# Tuning a nanobody against GreB

The starting design is a nanobody modelled against a largely helical face of transcription elongation factor GreB.

GreB sequence: MNKAFVKESERDDDDDLPEAQALPAGTRNYMTPEGYARLRDELAHLMNVERPSVVQVVSWAASNGDRSENGDYLYGKKRLREIDRRMRFLTKRLDIAEVVDASLQPNRDQIFFGATVVYAGKSGEAQRVSIVGVDEAEPLAGKISWISPVARALIKAREGDTVTLRTPGGVEALDILEVHYPEPAVE

Starting nanobody: EVQLVESGGGVVQPGGSLRLSCAASGFTILLYGMSWVRQAPGKGPEWVSSIRAIRGSTLYADSVKGRFTISRDNSKNTLYLQMNSLRPEDTALYYCARDKTYNPGRGFDYSSQGTLVTVSS

Co-folded model of the target and the binder:
């Protein structure tokens, strides 16, 4: 049996993160396996493909004249700063990530991180949402952050429960119709 | 194609040292957790050491702590195991492995063939 130790990342100060993407203080960085892989692949692409390409453009532009007057040089340097900022962000988020494999959830009728939930609210129409990490949220695709108001109302409830969503406009009952998790991978 | 190719095994006297290398291709080693595992003749696999993705925090089995050092060289995409103060009970087939997920206690998705280390007086 392989014994592997996974040390939870020592939490770094989040002041280096973009303001729009900063985690609230004390918030865990839960992430699906798919979300972790997606962010890791983006970082790899920036490291191995995009940054080297832009470096070549900057080097070429620098060799063709006064760098202070070369628009291609200035634009390329701006792009490098953007890439480096994104790479720092991804590095920090991946480092503090706590990957939760929803396929291993034993309580499959109860809502936890990684669940896909079908519920009905005040409209009466069924809605389908998947509870994902903060960095994975895509509300138009039905992927909601686990810290969102809807996710907070749903978490720990079970199929058949009615939960309360509190909004500035009032209180809304959510009827939980179905809870789904991915099936475990074979082997 | 993901490949892990190890080298550096051999025969050494007790108290001696060896350095194992594991060259990775098909992925960026910095972005994955990596481990060394050994298997003594007639025994099951034994985890030896791991290095965490990105920050590179290291962990060691109690049996090797203080004697073995895991490291990586990201520019060469290579994992290392420096083994000092070797003992006869360190005799085993050593292989490197890539963690299957961020939570490496769940197993490995790729491993090398292994290199034999023999410590004999």
């Amino acid at each position: 049996m392989n014994k592997a130790f996974v040390k939870e990342s020592e939490r770094d100060d989040d002041d280096d993160l973009p303001e729009a993407q900063a985690l609230p203080a004390g918030t865990r960085n839960y992430m699906t396996p798919e979300g972790y892989a997606r962010l890791r692949d983006e970082l790899a692409h920036l490291m191995n493909v995009e940054r080297p390409s832009v470096v070549q453009v900057v080097s070429w532009a620098a060799s063709n004249g006064d760098r202070s007057e070369n628009g291609d040089y200035l634009y390329g340097k701006k792009r490098l700063r953007e890439i480096d900022r994104r790479m720092r962000f991804l590095t920090k988020r991946l480092d503090i990530a706590e990957v939760v494999d929803a396929s291993l959830q034993p309580n499959r009728d109860q809502i936890f991180f990684g669940a896909t939930v079908v519920y009905a609210g005040k409209s009466g129409e069924a809605q389908r949402v998947s509870i994902v990490g903060v960095d994975e949220a895509e509300p138009l695709a039905g992927k909601i952050s686990w810290i969102s108001p809807v996710a907070r109302a749903l978490i720990k409830a079970r199929e058949g429960d009615t939960v309360t969503l509190r909004t500035p406009g009032g209180v809304e009952a959510l009827d939980i119709l179905e809870v789904h998790y991915p099936e475990p991978a074979v082997e | 194609e993901v490949q892990l190719v190890e080298s550096g095994g051999g025969v050494v006297q007790p108290g001696g040292s060896l350095r194992l290398s594991c060259a990775a291709s098909g992925f960026t080693i910095l972005l994955y957790g990596m481990s060394w595992v050994r298997q003594a003749p007639g025994k099951g696999p034994e985890w030896v050491s791991s290095i965490r993705a990105i920050r590179g925090s290291t962990l060691y089995a109690d049996s090797v702590k203080g004697r073995f050092t895991i490291s990586r060289d990201n520019s060469k995409n290579t994992l290392y195991l420096q083994m000092n103060s070797l003992r006869p009970e360190d005799t085993a087939l050593y292989y490197c492995a890539r963690d299957k997920t961020y939570n490496p206690g769940r197993g490995f998705d790729y491993s090398s063939q292994g290199t034999l280390v023999t410590v004999s007086s």

Numbering is sequential along each chain, with no antibody scheme. In the nanobody's first binding loop, T28, L30, L31 and Y32 meet GreB's helical stretch from R40 to N48. In the second, R52, I54 and R55 gather around GreB's L94 and D95. In the third, Y102 reaches GreB's Y36, A97 and V99.

All structures and effects come from comparing computer predictions, not from measurements. Every mutation is in the nanobody.

## 1. Y102E

Problem: Y102 rests against GreB's Y36 and V99 and hydrogen-bonds to the A97 backbone. What does Y102E do?

Solution: Predicted affinity holds about steady, so the starting design stays. Glutamate keeps the packing, but the pose shifts, losing the hydrogen bond and R52's salt bridge to GreB's D95. Both seem dispensable.

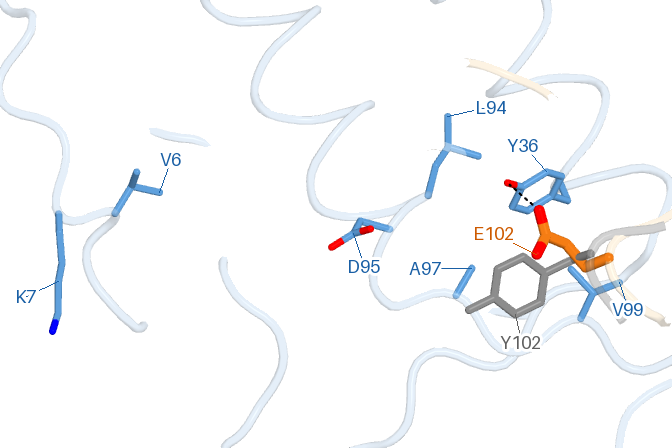
Y102E near GreB's Y36, A97 and V99, with the old side chain gray, the new one orange and target residues blue. Only one of the repeated predictions is pictured each time, with dashes for its possible hydrogen bonds; the text goes by what most predictions agree on, which may be fewer bonds.

## 2. R52H, R55S, G105R, F108L

Problem: R52 and R55 form salt bridges with GreB's D95, while G105 and F108 lack steady contacts. How do R52H, R55S, G105R and F108L fare?

Solution: Predicted affinity decreases sharply, and no reliable pose emerges. Removing both positive partners of D95 may be responsible.

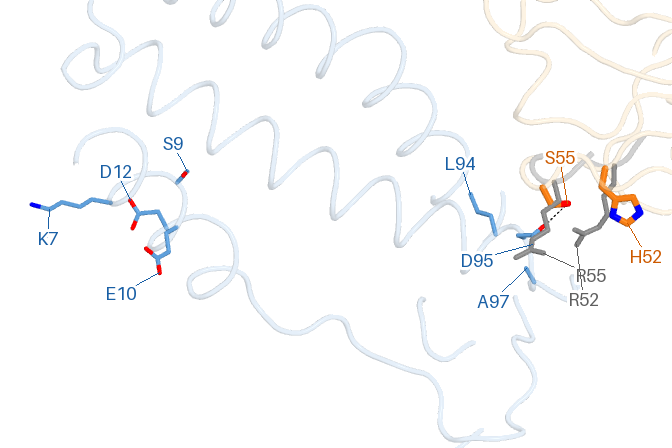
R55S and R52H near GreB's D95.

## 3. Y102L, P104M, G105M, R106F

Problem: What follows from Y102L, P104M, G105M and R106F, where only Y102 steadily touches GreB, around Y36 and V99?

Solution: Predicted affinity decreases, leaving the placement uncertain. Losing the ring could matter, as could replacing loop-shaping proline and glycine.

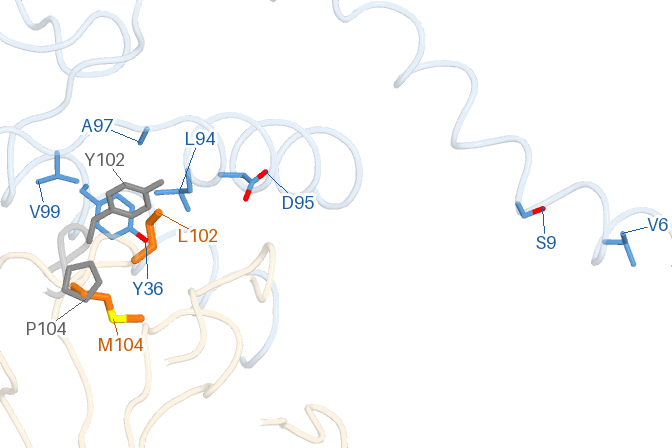
Y102L and P104M near GreB's Y36 and V99.

## 4. Y32D, Y102V

Problem: Y32 lies against GreB's R40 and hydrogen-bonds to it, and Y102 meets Y36 and V99. What about Y32D with Y102V?

Solution: The pair decreases predicted affinity and gives no dependable pose. Aspartate could attract R40, but perhaps too little to offset losing both rings.

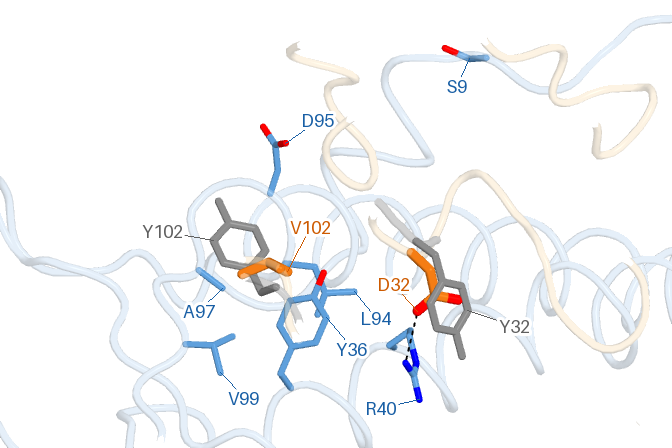
Y102V and Y32D near GreB's Y36, R40 and V99.

## 5. L30I, Y102L, N103G, R106L

Problem: L30 touches GreB's M47 and Y102 its Y36 and V99, while N103 and R106 have no regular partner. What do L30I, Y102L, N103G and R106L bring?

Solution: They bring a decrease in predicted affinity. With the pose unresolved, contacts cannot explain it.

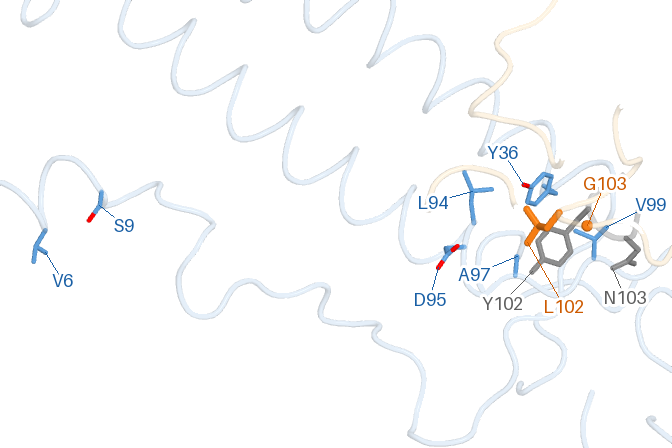
Y102L and N103G near GreB's Y36 and V99.

## 6. Y32W

Problem: Y32 offers GreB's R40 both packing and a hydrogen bond. How does Y32W compare?

Solution: Predicted affinity increases, making this the best design so far. In a shifted pose, W32 lies against R40 without the hydrogen bond, and L30 loosens from GreB's M47. The broader ring probably suits arginine's flat, charged end.

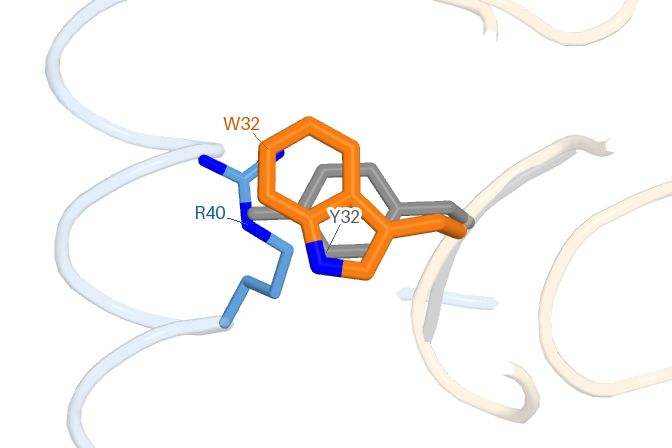
Y32W beside GreB's R40.

## 7. I54K

Problem: With W32 carried forward, I54 sits against GreB's L94 and D95. What does I54K do?

Solution: Predicted affinity decreases steeply, with no trustworthy pose. Although D95 is nearby, burying a charge beside L94 is probably costly.

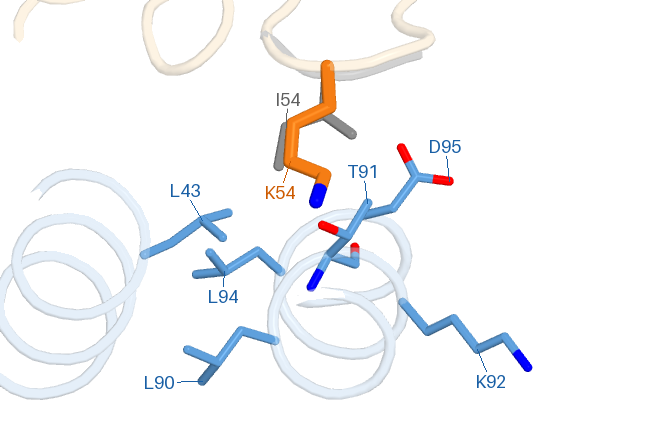
I54K laid onto the earlier pose, near GreB's L94 and D95.

## 8. L30Q, A53L, I54V, R55K

Problem: L30 grazes GreB's M47, and A53 its Y36 and D95. I54 contacts L94 and D95, and R55 bonds to D95. How do L30Q, A53L, I54V and R55K fare?

Solution: A large decrease in predicted affinity follows, and the placement is unclear. Leucine may crowd position 53, though no mutation is isolated.

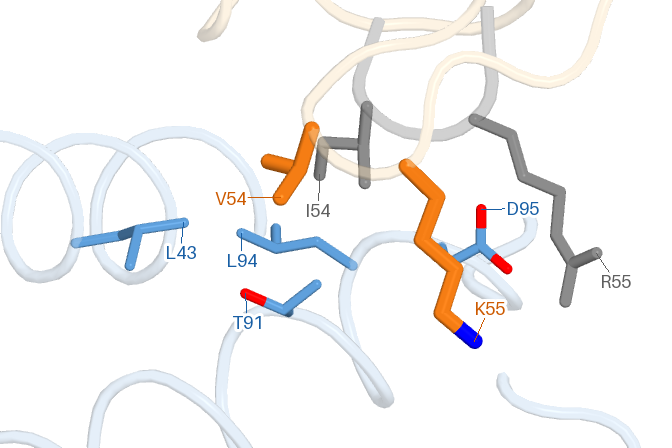
I54V and R55K near GreB's L94 and D95.

## 9. A53P, I54P, K100R, T101G

Problem: A53 and I54 face GreB around D95, K100 brushes its E187, and T101 has no steady contact. What comes of A53P, I54P, K100R and T101G?

Solution: Predicted affinity increases greatly, and all four are kept. P54 nestles against GreB's T91, L94 and D95, and R100 makes a backbone hydrogen bond with R40. L30 regains M47, while R55 loses its backbone bond to D95. P53 and G101 touch only lightly. The prolines may stiffen their loop into a fitting shape, but the credit belongs to the set.

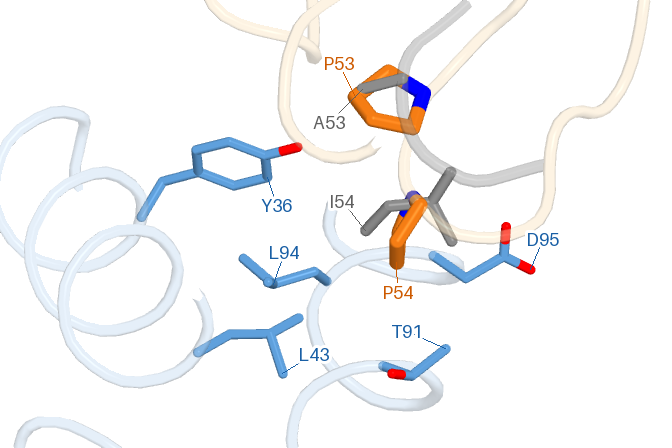
I54P and A53P near GreB's T91, L94 and D95.

## 10. L30K, R52T, R100F, Y102W

Problem: L30, R52 and R100 now contact GreB's M47, D95 and R40 respectively, and Y102 its Y36 and V99. What about L30K, R52T, R100F and Y102W?

Solution: Predicted affinity decreases. In a different pose, K30 forms a salt bridge with GreB's D95, T52 disengages, F100 keeps the backbone bond and W102 adds P33. The new contacts apparently fail to make up for the old arrangement.

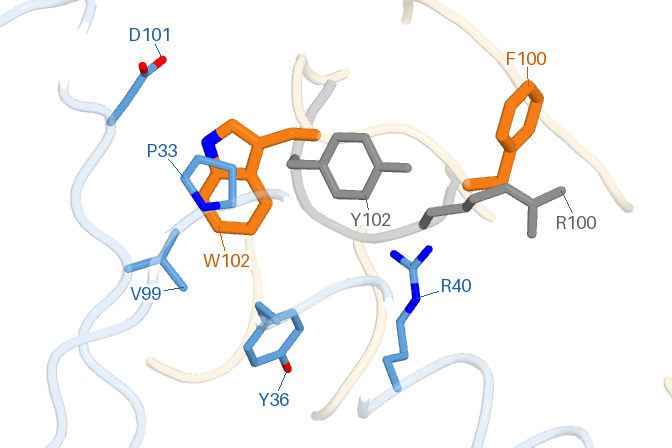
Y102W and R100F near GreB's P33, Y36 and R40, with the old binder laid onto the new pose.

## 11. R52V, P54N, R100V, Y102I

Problem: R52 and P54 engage GreB around D95, R100 meets R40, and Y102 meets Y36 and V99. What do R52V, P54N, R100V and Y102I do?

Solution: They decrease predicted affinity markedly, leaving no convincing pose. Disturbing two contact loops together is a plausible cause.

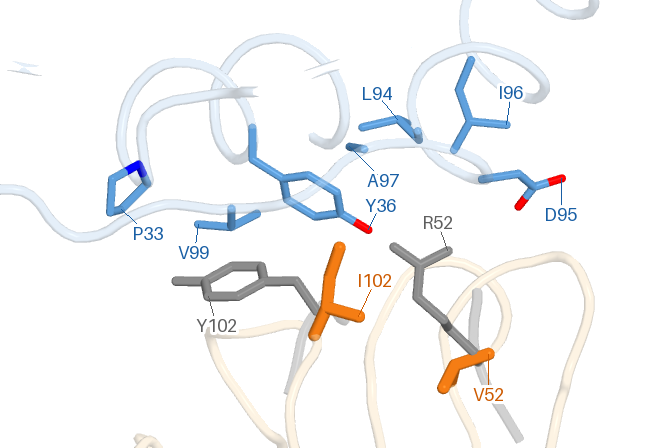
Y102I and R52V near GreB's Y36, D95 and V99.

## 12. R52D, R100T, G101A, Y102G

Problem: R52 and R100 bond to GreB's D95 and R40, G101 skims Y36, and Y102 covers Y36 and V99. How do R52D, R100T, G101A and Y102G compare?

Solution: Predicted affinity decreases heavily, and the pose is uncertain. Aspartate may repel D95, while glycine leaves no side chain for packing.

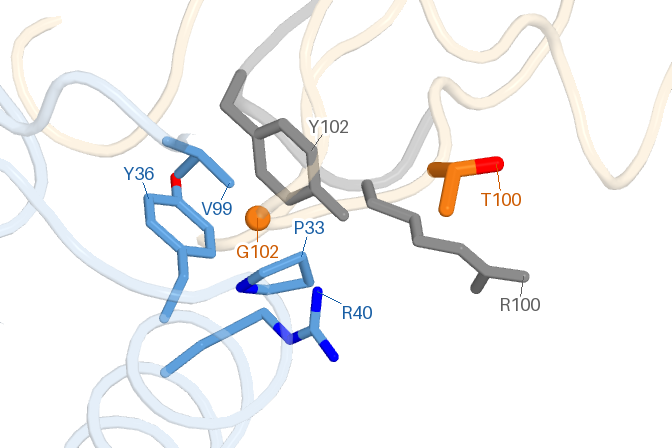
Y102G and R100T laid onto the earlier pose, near GreB's Y36, R40 and V99.

## 13. W32Y

Problem: W32 leans on GreB's R40. What happens when W32Y restores tyrosine?

Solution: Predicted affinity decreases sharply. Tyrosine recovers its hydrogen bond, but L30's packing with GreB's M47 and R100's backbone bond to R40 disappear. Tryptophan seems to support the surrounding interface in this design.

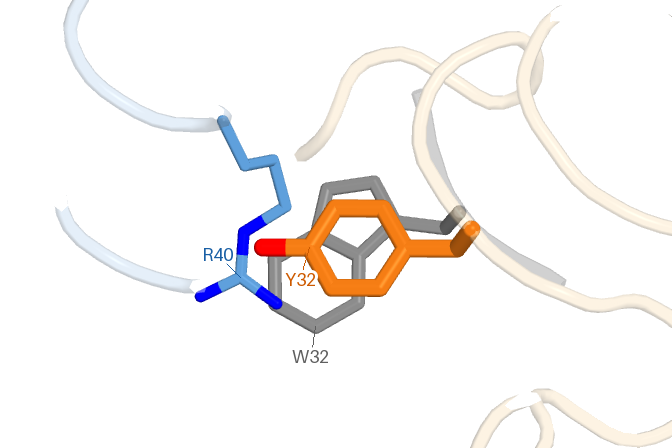
W32Y beside GreB's R40.

## 14. R52N, P54I, R55D, Y102F

Problem: R52, P54 and R55 all touch GreB's D95, and Y102 touches Y36 and V99. What follows from R52N, P54I, R55D and Y102F?

Solution: The result is a large decrease in predicted affinity, without a reliable pose. An acid near D95 and the lost proline are both suspects.

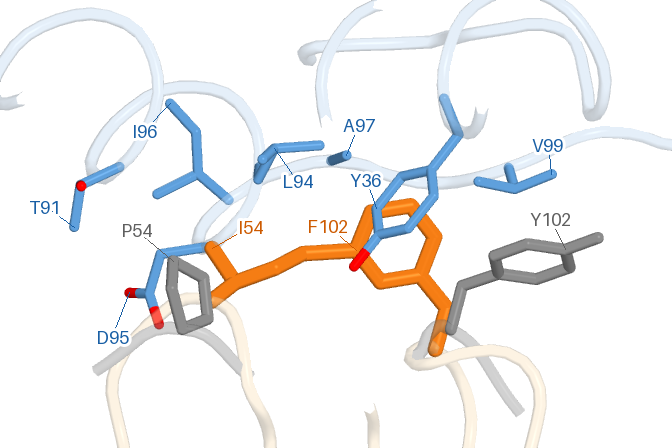
Y102F and P54I laid onto the earlier pose, near GreB's Y36, L94 and V99.

## 15. L30M, R55S

Problem: L30 rests on GreB's M47, and R55 on T91 and D95. What do L30M and R55S do?

Solution: Predicted affinity increases, and this variant becomes the best design so far. S55 hydrogen-bonds to GreB's D95 through backbone and side chain, P54 gains L43, and M30 only grazes M47. The small serine may let the loop settle closer, though neither mutation is tested alone.

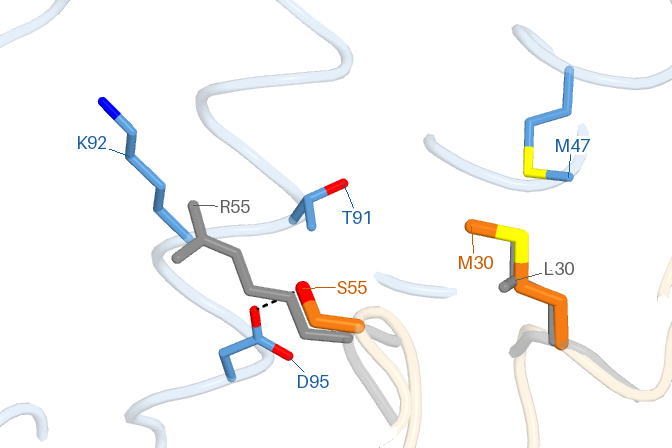
R55S and L30M near GreB's D95 and M47.

## 16. L31E, R52Q

Problem: L31 is tucked among GreB's R40, L43, A44 and M47, while R52 now just brushes D95 and A97. How do L31E and R52Q fare?

Solution: Predicted affinity decreases greatly, with the placement unresolved. A charge in that mostly nonpolar patch is the likelier cause.

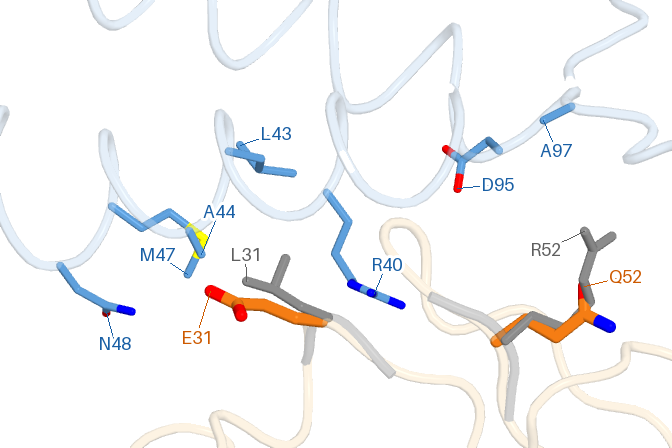
L31E and R52Q laid onto the earlier pose, near GreB's L43, M47 and D95.

## 17. T28H, S55D

Problem: T28 hydrogen-bonds to GreB's N48, and S55 to D95. What about T28H with S55D?

Solution: Together they decrease predicted affinity steeply, and no dependable pose appears. Aspartate probably repels D95, and histidine may fit poorly beside N48.

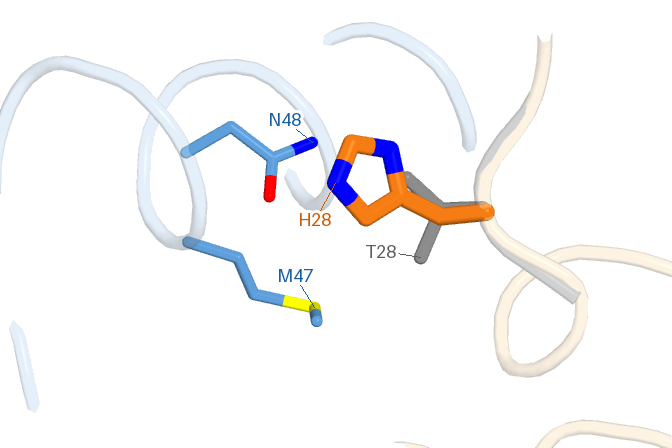
T28H laid onto the earlier pose, near GreB's M47 and N48.

## What GreB wants from a binder

The overall best is variant 15, with predicted affinity far above the start and a confidently modelled interface. It carries L30M, Y32W, A53P, I54P, R55S, K100R and T101G.

Final nanobody: EVQLVESGGGVVQPGGSLRLSCAASGFTIMLWGMSWVRQAPGKGPEWVSSIRPPSGSTLYADSVKGRFTISRDNSKNTLYLQMNSLRPEDTALYYCARDRGYNPGRGFDYSSQGTLVTVSS

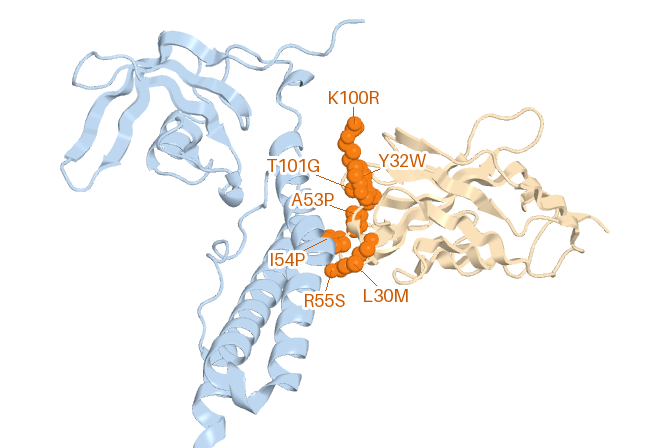
The final complex, with GreB pale blue, the nanobody pale orange and side chains that differ from the start as orange spheres.

Along GreB's R40 helix, the predictions favor a small hydrogen-bonding residue at nanobody position 28 for N48, a nonpolar leucine at 31 beside L43 and M47, and tryptophan at 32 against R40. Around GreB's L94 and D95, they favor prolines at 53 and 54 followed by a small polar serine at 55. The nanobody's R100 adds a backbone bond, and Y102 packs against GreB's Y36 and V99, although glutamate is tolerated there in the starting design. Tryptophan has the most direct support, since most other preferences come from combined mutations.

The predictions disfavor lysine at 54, a return to tyrosine at 32, and combinations that put an acid at 31 or at 52 or 55 near GreB's D95.